Student: The target is the bacterial transcription elongation factor GreAB: MSTMTSNRTIYITKADMTRLRSLIESMKSSREDLKTLRAELDQAQVVTAEELPEDVISMNSKASLRDLETDELMVYTLVFPAKANIDEGMISVLAPIGTAMLGRKVGDEFAWQIPAGTVRLKVENVLYQPEAAGHFNL

The starting binder is a nanobody: QVQLVETGGGLVQAGGSLRLSCATSGFSVSKFAMGWYRQAPGKERELVASILRGGRTYYADSVKGRFTISRDNAKNTISLEMNSLKPDDTAVYYCNIDPFFRAGDDNWGQGTQVTVSS

Predicted complex (target, then binder):
């Protein structure tokens, strides 16, 4: 059983909220791994793309994460499931790491429990954010 | 595309040994936590062993001390050395990327059958 991220208030654009709500409603509501994501969306502050802080991981953002145990840098793009491609670092928002990334900002740390122990990650940079780049129809 | 091919299974007497191998393509085994799983008839697939990106390992209590997971980054493979096999180890064995990194069950290989006779 995977451990989800803790509840927090995130900024999300109206477009991303609409698409994420549609995605979640198409899935079985009793799944434990979706409860945290659903709760975060319920509490989220919906903003315009212009209001979204540049250092926040939004949908289709590319971010670098530091593994605090190994000191290795991982680079992932947060995507909707249809675009997921692990070889290219394109991580589904429904994967536990993707759920944990959504709405985090540079400097945020989060922990994830897996059978082999705790994975501790830090958001080091947001390398590409569609909203900051003016790319609104991804 | 991700592909996982498990080999090395077979029929073995209790107390014997087998070495399973997982050939992977479409990703680098060095970049993800990886696991070996098994599924006996009528039971759910269960995690047997895993190995983190940094090399730290986990074993289910039922196999601890008897099984060893390893990773060969140059060959892009994961292995499971199984010693002191018991009839209860009989199952189809699978490898995969840790669920932390994926959203579904659609990347499983065909697995490799291990049968331990008493």
């Amino acid at each position: 059983m995977s451990t989800m991220t803790s509840n927090r208030t995130i900024y999300i654009t109206k477009a991303d909220m609409t698409r994420l709500r549609s995605l979640i409603e198409s899935m079985k509501s009793s799944r434990e791994d979706l409860k945290t994501l659903r709760a975060e969306l319920d509490q989220a502050q919906v903003v315009t793309a212009e209001e979204l802080p540049e250092d926040v991981i939004s949908m289709n953002s590319k971010a670098s994460l530091r593994d605090l145990e190994t000191d290795e840098l991982m680079v992932y793009t947060l995507v909707f499931p249809a675009k997921a491609n692990i070889d290219e670092g394109m991580i589904s928002v429904l994967a536990p790491i993707g759920t944990a990334m959504l709405g985090r900002k540079v400097g945020d740390e989060f922990a994830w429990q897996i059978p082999a122990g705790t994975v501790r990650l830090k958001v080091e940079n947001v390398l590409y954010q569609p909203e900051a780049a003016g790319h609104f129809n991804l | 595309q991700v592909q996982l091919v498990e080999t090395g299974g077979g029929l073995v007497q209790a107390g014997g040994s087998l070495r399973l191998s997982c050939a992977t393509s479409g990703f680098s085994v060095s970049k993800f936590a990886m696991g070996w799983y098994r599924q006996a008839p009528g039971k759910e697939r269960e995690l047997v062993a895993s190995i983190l990106r940094g090399g730290r390992t986990y074993y289910a209590d039922s196999v601890k001390g008897r099984f060893t997971i390893s990773r060969d980054n140059a060959k892009n493979t994961i292995s499971l050395e199984m010693n002191s096999l018991k009839p209860d180890d009989t199952a189809v064995y699978y490898c995969n990327i840790d669920p932390f990194f994926r959203a579904g069950d659609d990347n499983w290989g065909q697995g490799t059958q291990v049968t331990v006779s008493s």

Where do they meet?

Tutor: The binder's CDR3 loop covers a hydrophobic patch around target Pro96, Ile97 and Trp112. CDR1 lies by target Ile86 and Asp87, while CDR2 reaches target Ile114 through Ala116 and an acidic edge around Glu72. Numbering is sequential along each chain, not by an antibody scheme. All structures and binding effects here are predictions, so experiments might show something different.

Student: The first variant changes binder glycine 26 to proline and leucine 52 to phenylalanine. Gly26 grazes target Asp87, and Leu52 rests against target Ile114 and Ala116. Is it predicted to bind more tightly than our starting baseline?

Tutor: No, less tightly. Pro26 leans on target Asp87, Phe52 keeps leucine's partners, and binder Phe101 gains target Tyr76. These contacts don't explain the decline, and neither mutation is kept.

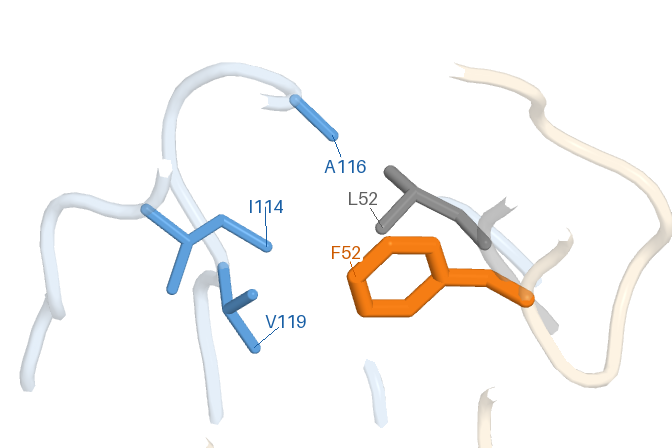
Leucine 52 to phenylalanine near target Ile114, Ala116 and Val119, with the old side chain gray, the new orange and target residues blue. Each close-up shows one of several predicted models, with close polar atoms joined by dashes; the description keeps to bonds found in a majority of the models.

Student: In CDR1, Ser28 has no stable contact and Phe32 touches target Ile86. Does changing serine 28 to threonine and phenylalanine 32 to isoleucine improve predicted binding?

Tutor: Yes, and this becomes the baseline. Thr28 hydrogen-bonds to target Asp87 through both backbone and side chain, while Ile32 stays on Ile86. The pose shifts, bringing binder Phe27, Lys31 and Ala33 against target Ile86, Asp87 and Trp112, respectively, though CDR2 loses some packing. Together the mutations probably seat CDR1 more closely.

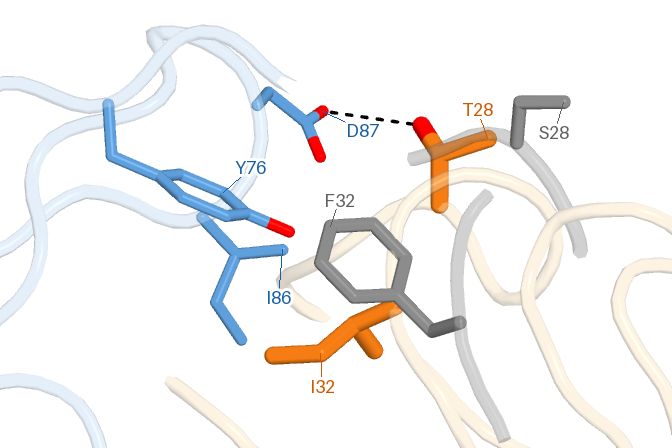
Serine 28 to threonine and phenylalanine 32 to isoleucine, with target Tyr76, Ile86 and Asp87.

Student: Now take isoleucine 32 to arginine and phenylalanine 100 to histidine. Ile32 touches target Ile86. Phe100, in CDR3, nestles among target Pro96, Ile97, Phe110, Trp112 and Leu121, with a backbone hydrogen bond to that Ile97. Does the variant bind better in the model?

Tutor: No, it binds far worse. No reliable pose emerges, so its contacts are unknown. Both mutations put polar groups where hydrophobic ones fit, which is plausibly costly.

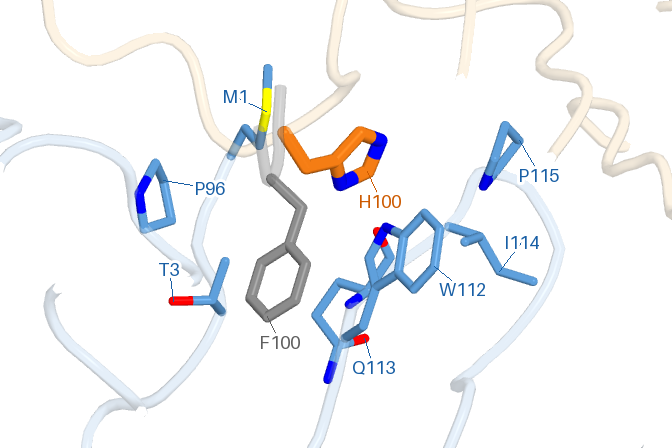
Phenylalanine 100 to histidine, overlaid on the baseline pose near target Pro96, Trp112 and Ile114.

Student: Binder Lys31 touches target Asp87 and hydrogen-bonds to its backbone, while Tyr58 in CDR2 meets target Ile114. What's the predicted verdict on lysine 31 to histidine with tyrosine 58 to phenylalanine?

Tutor: Favorable: stronger binding, so both join the baseline. His31 hydrogen-bonds to target Asp87, and Phe58 stays on Ile114. Binder Arg56 gains a salt bridge with target Glu69, and binder Ala103 a backbone hydrogen bond to target Arg31. Histidine may suit the aspartate, and a ring without a hydroxyl may suit the nonpolar surface, but their contributions can't be separated.

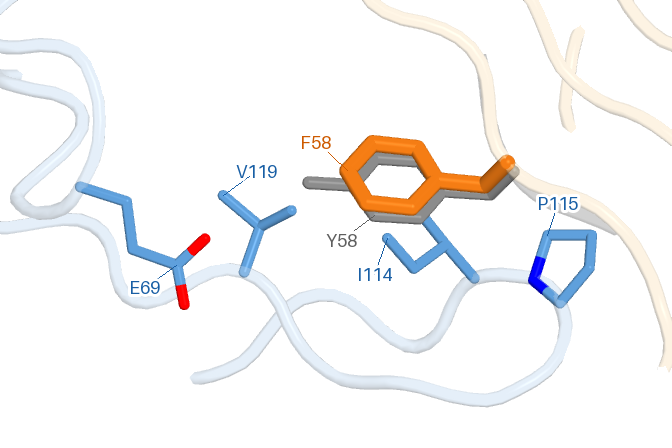
Tyrosine 58 to phenylalanine, with target Glu69, Ile114, Pro115 and Val119.

Student: The binder's own Ile97, in CDR3, contacts target Ile86. With isoleucine 97 to tryptophan, is the variant expected to bind more tightly than the baseline?

Tutor: Yes, more tightly, and this single mutation carries forward. Trp97 still meets target Ile86, while binder Phe27 leaves it. Binder Phe101 gains target Ile91, and binder Arg53 hydrogen-bonds to the backbone of target Leu73. The broad indole ring probably covers Ile86 more fully.

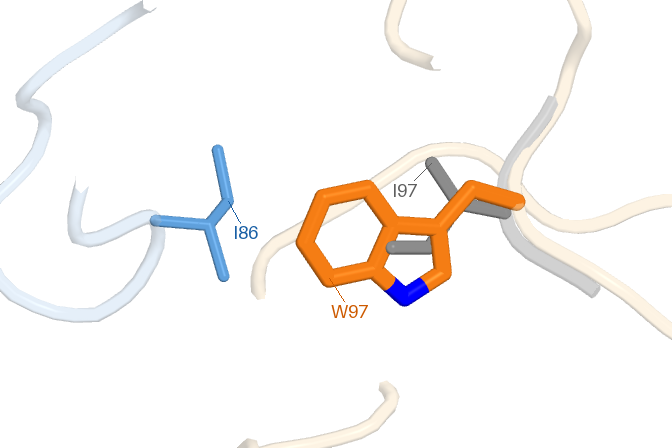
Binder isoleucine 97 to tryptophan beside target Ile86.

Student: Also in CDR3, Pro99 skims target Pro96, and Arg102 skims target Leu94 through Pro96. Does proline 99 to arginine with arginine 102 to tyrosine improve computed binding?

Tutor: No, it makes binding much worse, so the baseline stands. Both new residues remain marginal contacts, but binder Thr28 loses a hydrogen bond to target Asp87, and binder Arg53 trades its Glu72 salt bridge for a hydrogen bond to target Tyr76. Proline's rigidity may be holding the loop in shape.

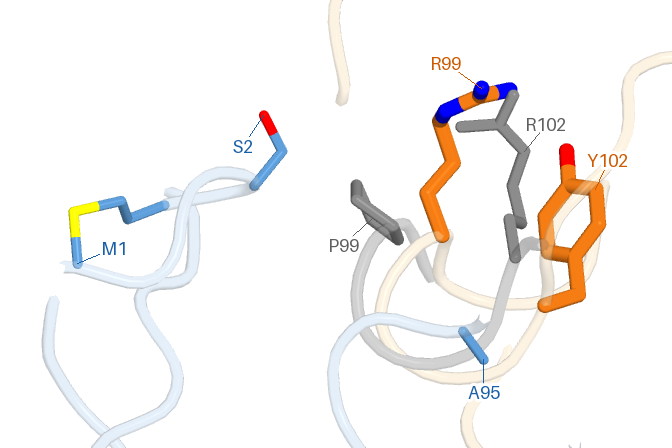
Proline 99 to arginine and arginine 102 to tyrosine, with target Met1, Ser2 and Ala95.

Student: Binder Leu52 now rests on target Trp112. Does leucine 52 to proline make the modelled binding better?

Tutor: No, far worse. Pro52 makes no lasting contact, binder Ala33 leaves target Trp112, and binder Ser50 leaves target Pro115. Proline likely lacks leucine's reach and may distort the CDR2 backbone, so leucine stays.

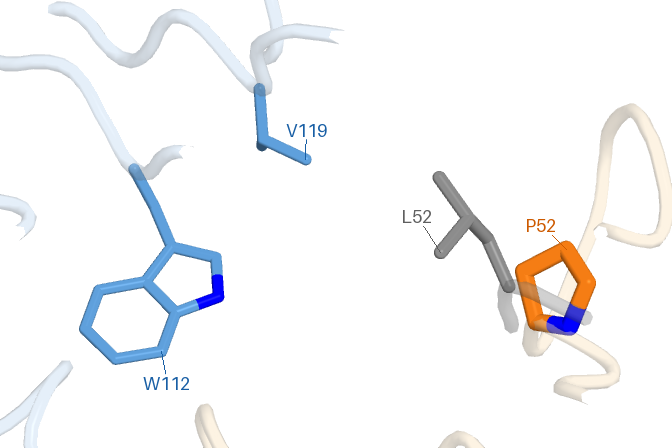
Leucine 52 to proline, with target Trp112 and Val119.

Student: Binder Phe100 occupies the hydrophobic patch, and Phe101 touches target Tyr76, Ile91, Ile97 and Trp112. What's the computed verdict on phenylalanine 100 to glycine with phenylalanine 101 to proline?

Tutor: Unfavorable: much weaker binding, and the variant can't be placed with confidence. Removing both rings presumably strips out the hydrophobic core of the interface.

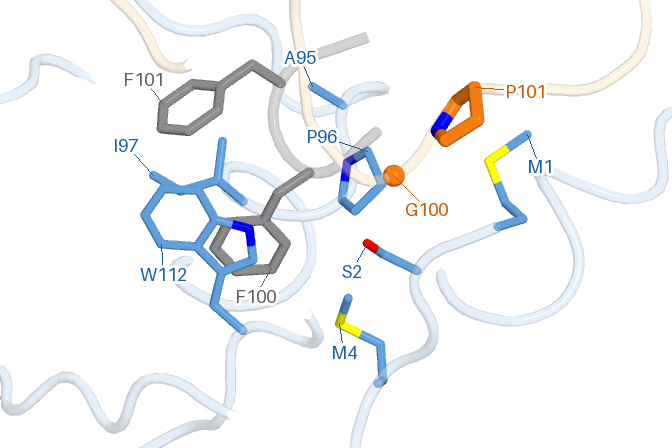
Phenylalanine 100 to glycine and phenylalanine 101 to proline, overlaid on the baseline pose near target Pro96, Ile97 and Trp112.

Student: Consider isoleucine 32 to threonine and proline 99 to isoleucine. Ile32 sits against target Ile86, and Pro99 brushes target Pro96. Is this variant predicted to bind more tightly?

Tutor: No, far less tightly. Thr32 keeps target Ile86 and Ile99 reaches target Ile114, yet binder Thr28 loses a hydrogen bond, and binder Ala33 and Ser50 lose their packing. This again suggests a structural role for Pro99, although threonine's polarity could also hurt.

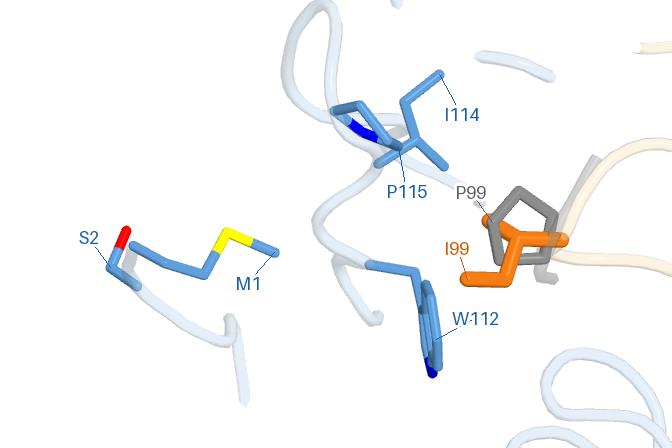
Proline 99 to isoleucine, with target Trp112, Ile114 and Pro115.

Student: In CDR2, Leu52 meets target Trp112, and Phe58 covers target Ile114, Pro115 and Val119. Does leucine 52 to histidine with phenylalanine 58 to tyrosine improve predicted binding?

Tutor: No, it makes binding far worse. His52 only grazes target Val119, Tyr58 moves to target Ala116, and binder Ala33 and Ser50 again lose contact. Added polarity probably suits this nonpolar surface poorly.

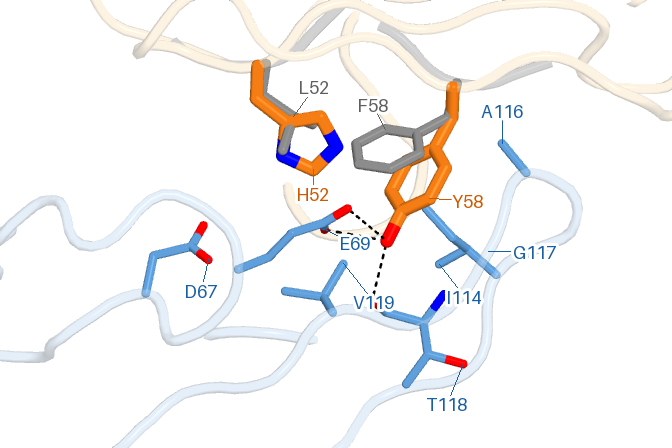
Leucine 52 to histidine and phenylalanine 58 to tyrosine, with target Ile114, Ala116 and Val119.

Student: In the same loop, Gly54 hardly reaches target Glu72, and Tyr59 only brushes target Pro115 and Ala116. Do glycine 54 to alanine and tyrosine 59 to methionine raise expected binding?

Tutor: No, binding stays about the same, and the baseline is unchanged. Both replacements remain peripheral, which probably explains the tolerance. Binder Arg53 loses its hydrogen bond to target Leu73 at little apparent cost.

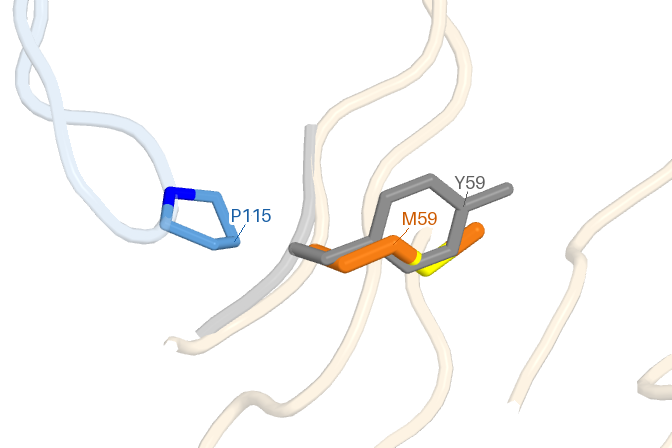
Tyrosine 59 to methionine beside target Pro115.

Student: Binder Thr28 hydrogen-bonds to target Asp87, and Phe58 lies across target Ile114, Pro115 and Val119. What's the modelled verdict on threonine 28 to methionine with phenylalanine 58 to isoleucine?

Tutor: Unfavorable: weaker binding. Met28 touches Asp87 and keeps the backbone hydrogen bond, but loses the side-chain one. Ile58 meets target Ile114 and Ala116, giving up Pro115 and Val119. The missing hydroxyl, the missing ring or both could be responsible.

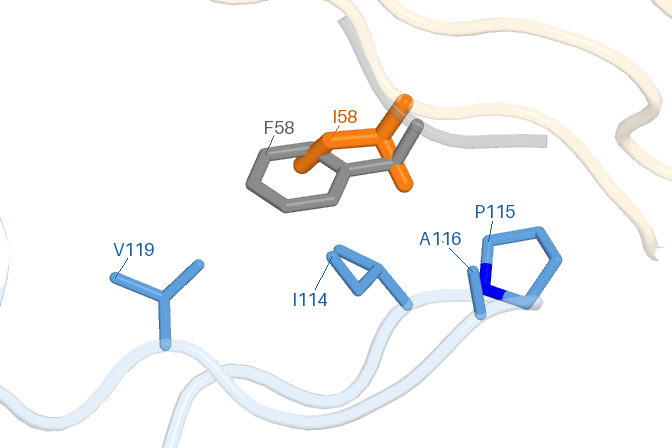
Phenylalanine 58 to isoleucine, with target Ile114, Pro115, Ala116 and Val119.

Student: Binder Arg56 pairs with target Glu69 and touches Thr70, while binder Phe100 contacts target Pro96, Ile97, Phe110 and Trp112. With arginine 56 to lysine and phenylalanine 100 to threonine, is predicted binding tighter?

Tutor: No, much weaker. Lys56 loses the salt bridge despite keeping the charge. Thr100 retains the backbone hydrogen bond and touches target Ile97 and Trp112, but misses Pro96 and Phe110. Threonine seems too small for the patch, and lysine may not reproduce arginine's reach.

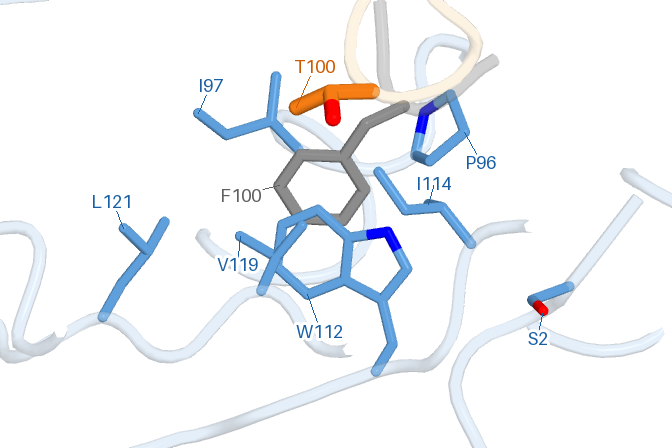
Phenylalanine 100 to threonine, with target Pro96, Ile97, Trp112 and Leu121.

Student: Phe27 in CDR1 lightly touches target Ile86 and Asp87, as binder Gly54 does target Glu72. Does phenylalanine 27 to tyrosine with glycine 54 to lysine improve computed binding?

Tutor: No, it makes binding much worse. Tyr27 settles against target Asp87, and Lys54 against target Thr70 and Glu72 without forming a salt bridge. Binder Phe58 loses target Val119, and binder Phe101 loses target Ile91. New edge contacts may disturb central packing, though that hardly explains so large a drop.

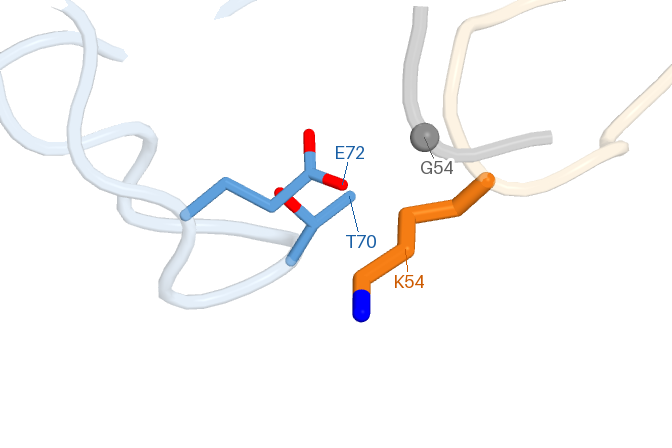
Glycine 54 to lysine, with target Thr70 and Glu72.

Student: Binder Gly54 and Tyr59 still just skim target Glu72 and the Pro115–Ala116 stretch, respectively. Do glycine 54 to phenylalanine and tyrosine 59 to isoleucine make predicted binding better?

Tutor: No, it stays about the same, so neither is kept. Phe54 rests on target Glu72, and Ile59 remains peripheral. Binder Arg53 loses its bonds to target Glu72 and Leu73, so the new packing may merely offset those losses.

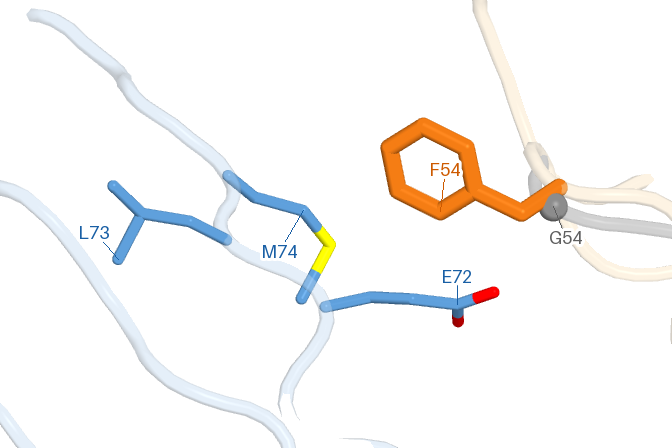
Glycine 54 to phenylalanine, with target Glu72, Leu73 and Met74.

Student: Which design comes out best overall?

Tutor: The one carrying Thr28, His31, Ile32, Phe58 and Trp97. Its interface is modelled with confidence, and it is predicted to bind far better than the start: QVQLVETGGGLVQAGGSLRLSCATSGFTVSHIAMGWYRQAPGKERELVASILRGGRTFYADSVKGRFTISRDNAKNTISLEMNSLKPDDTAVYYCNWDPFFRAGDDNWGQGTQVTVSS

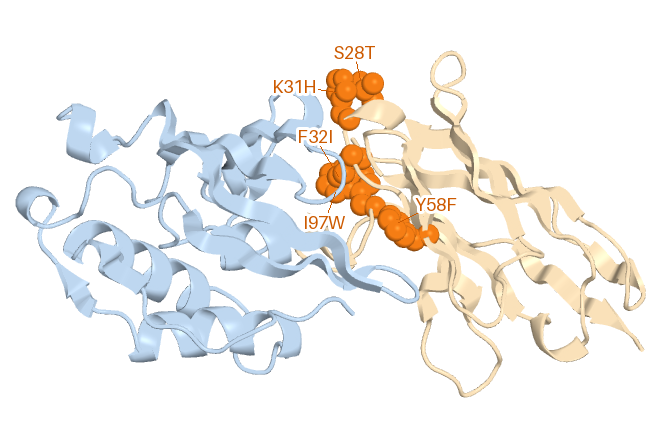
The final complex, with the target pale blue, the binder pale orange and side chains that differ from the start as orange spheres.

Student: So what does this target want from a binder?

Tutor: The predictions favor an aromatic core, with binder Phe100 and Phe101 around target Ile97 and Trp112. Beside it, they favor binder Trp97 and Ile32 on target Ile86, an aliphatic Leu52 on target Trp112, and the nonpolar ring of Phe58 across target Ile114, Pro115 and Val119.

At the acidic edges, they favor hydrogen-bond donors, binder Thr28 and His31, for target Asp87. Binder Arg56 and Arg53 pair with target Glu69 and Glu72, though the latter bridge appears replaceable. Binder positions 54 and 59 tolerate some variety without an expected gain.

They argue against shrinking the CDR3 rings, adding polarity at hydrophobic contacts, and replacing binder Leu52 or Pro99. Most of that evidence comes from paired mutations: only the predicted benefit of Trp97 and the predicted harm of Pro52 are seen in isolation.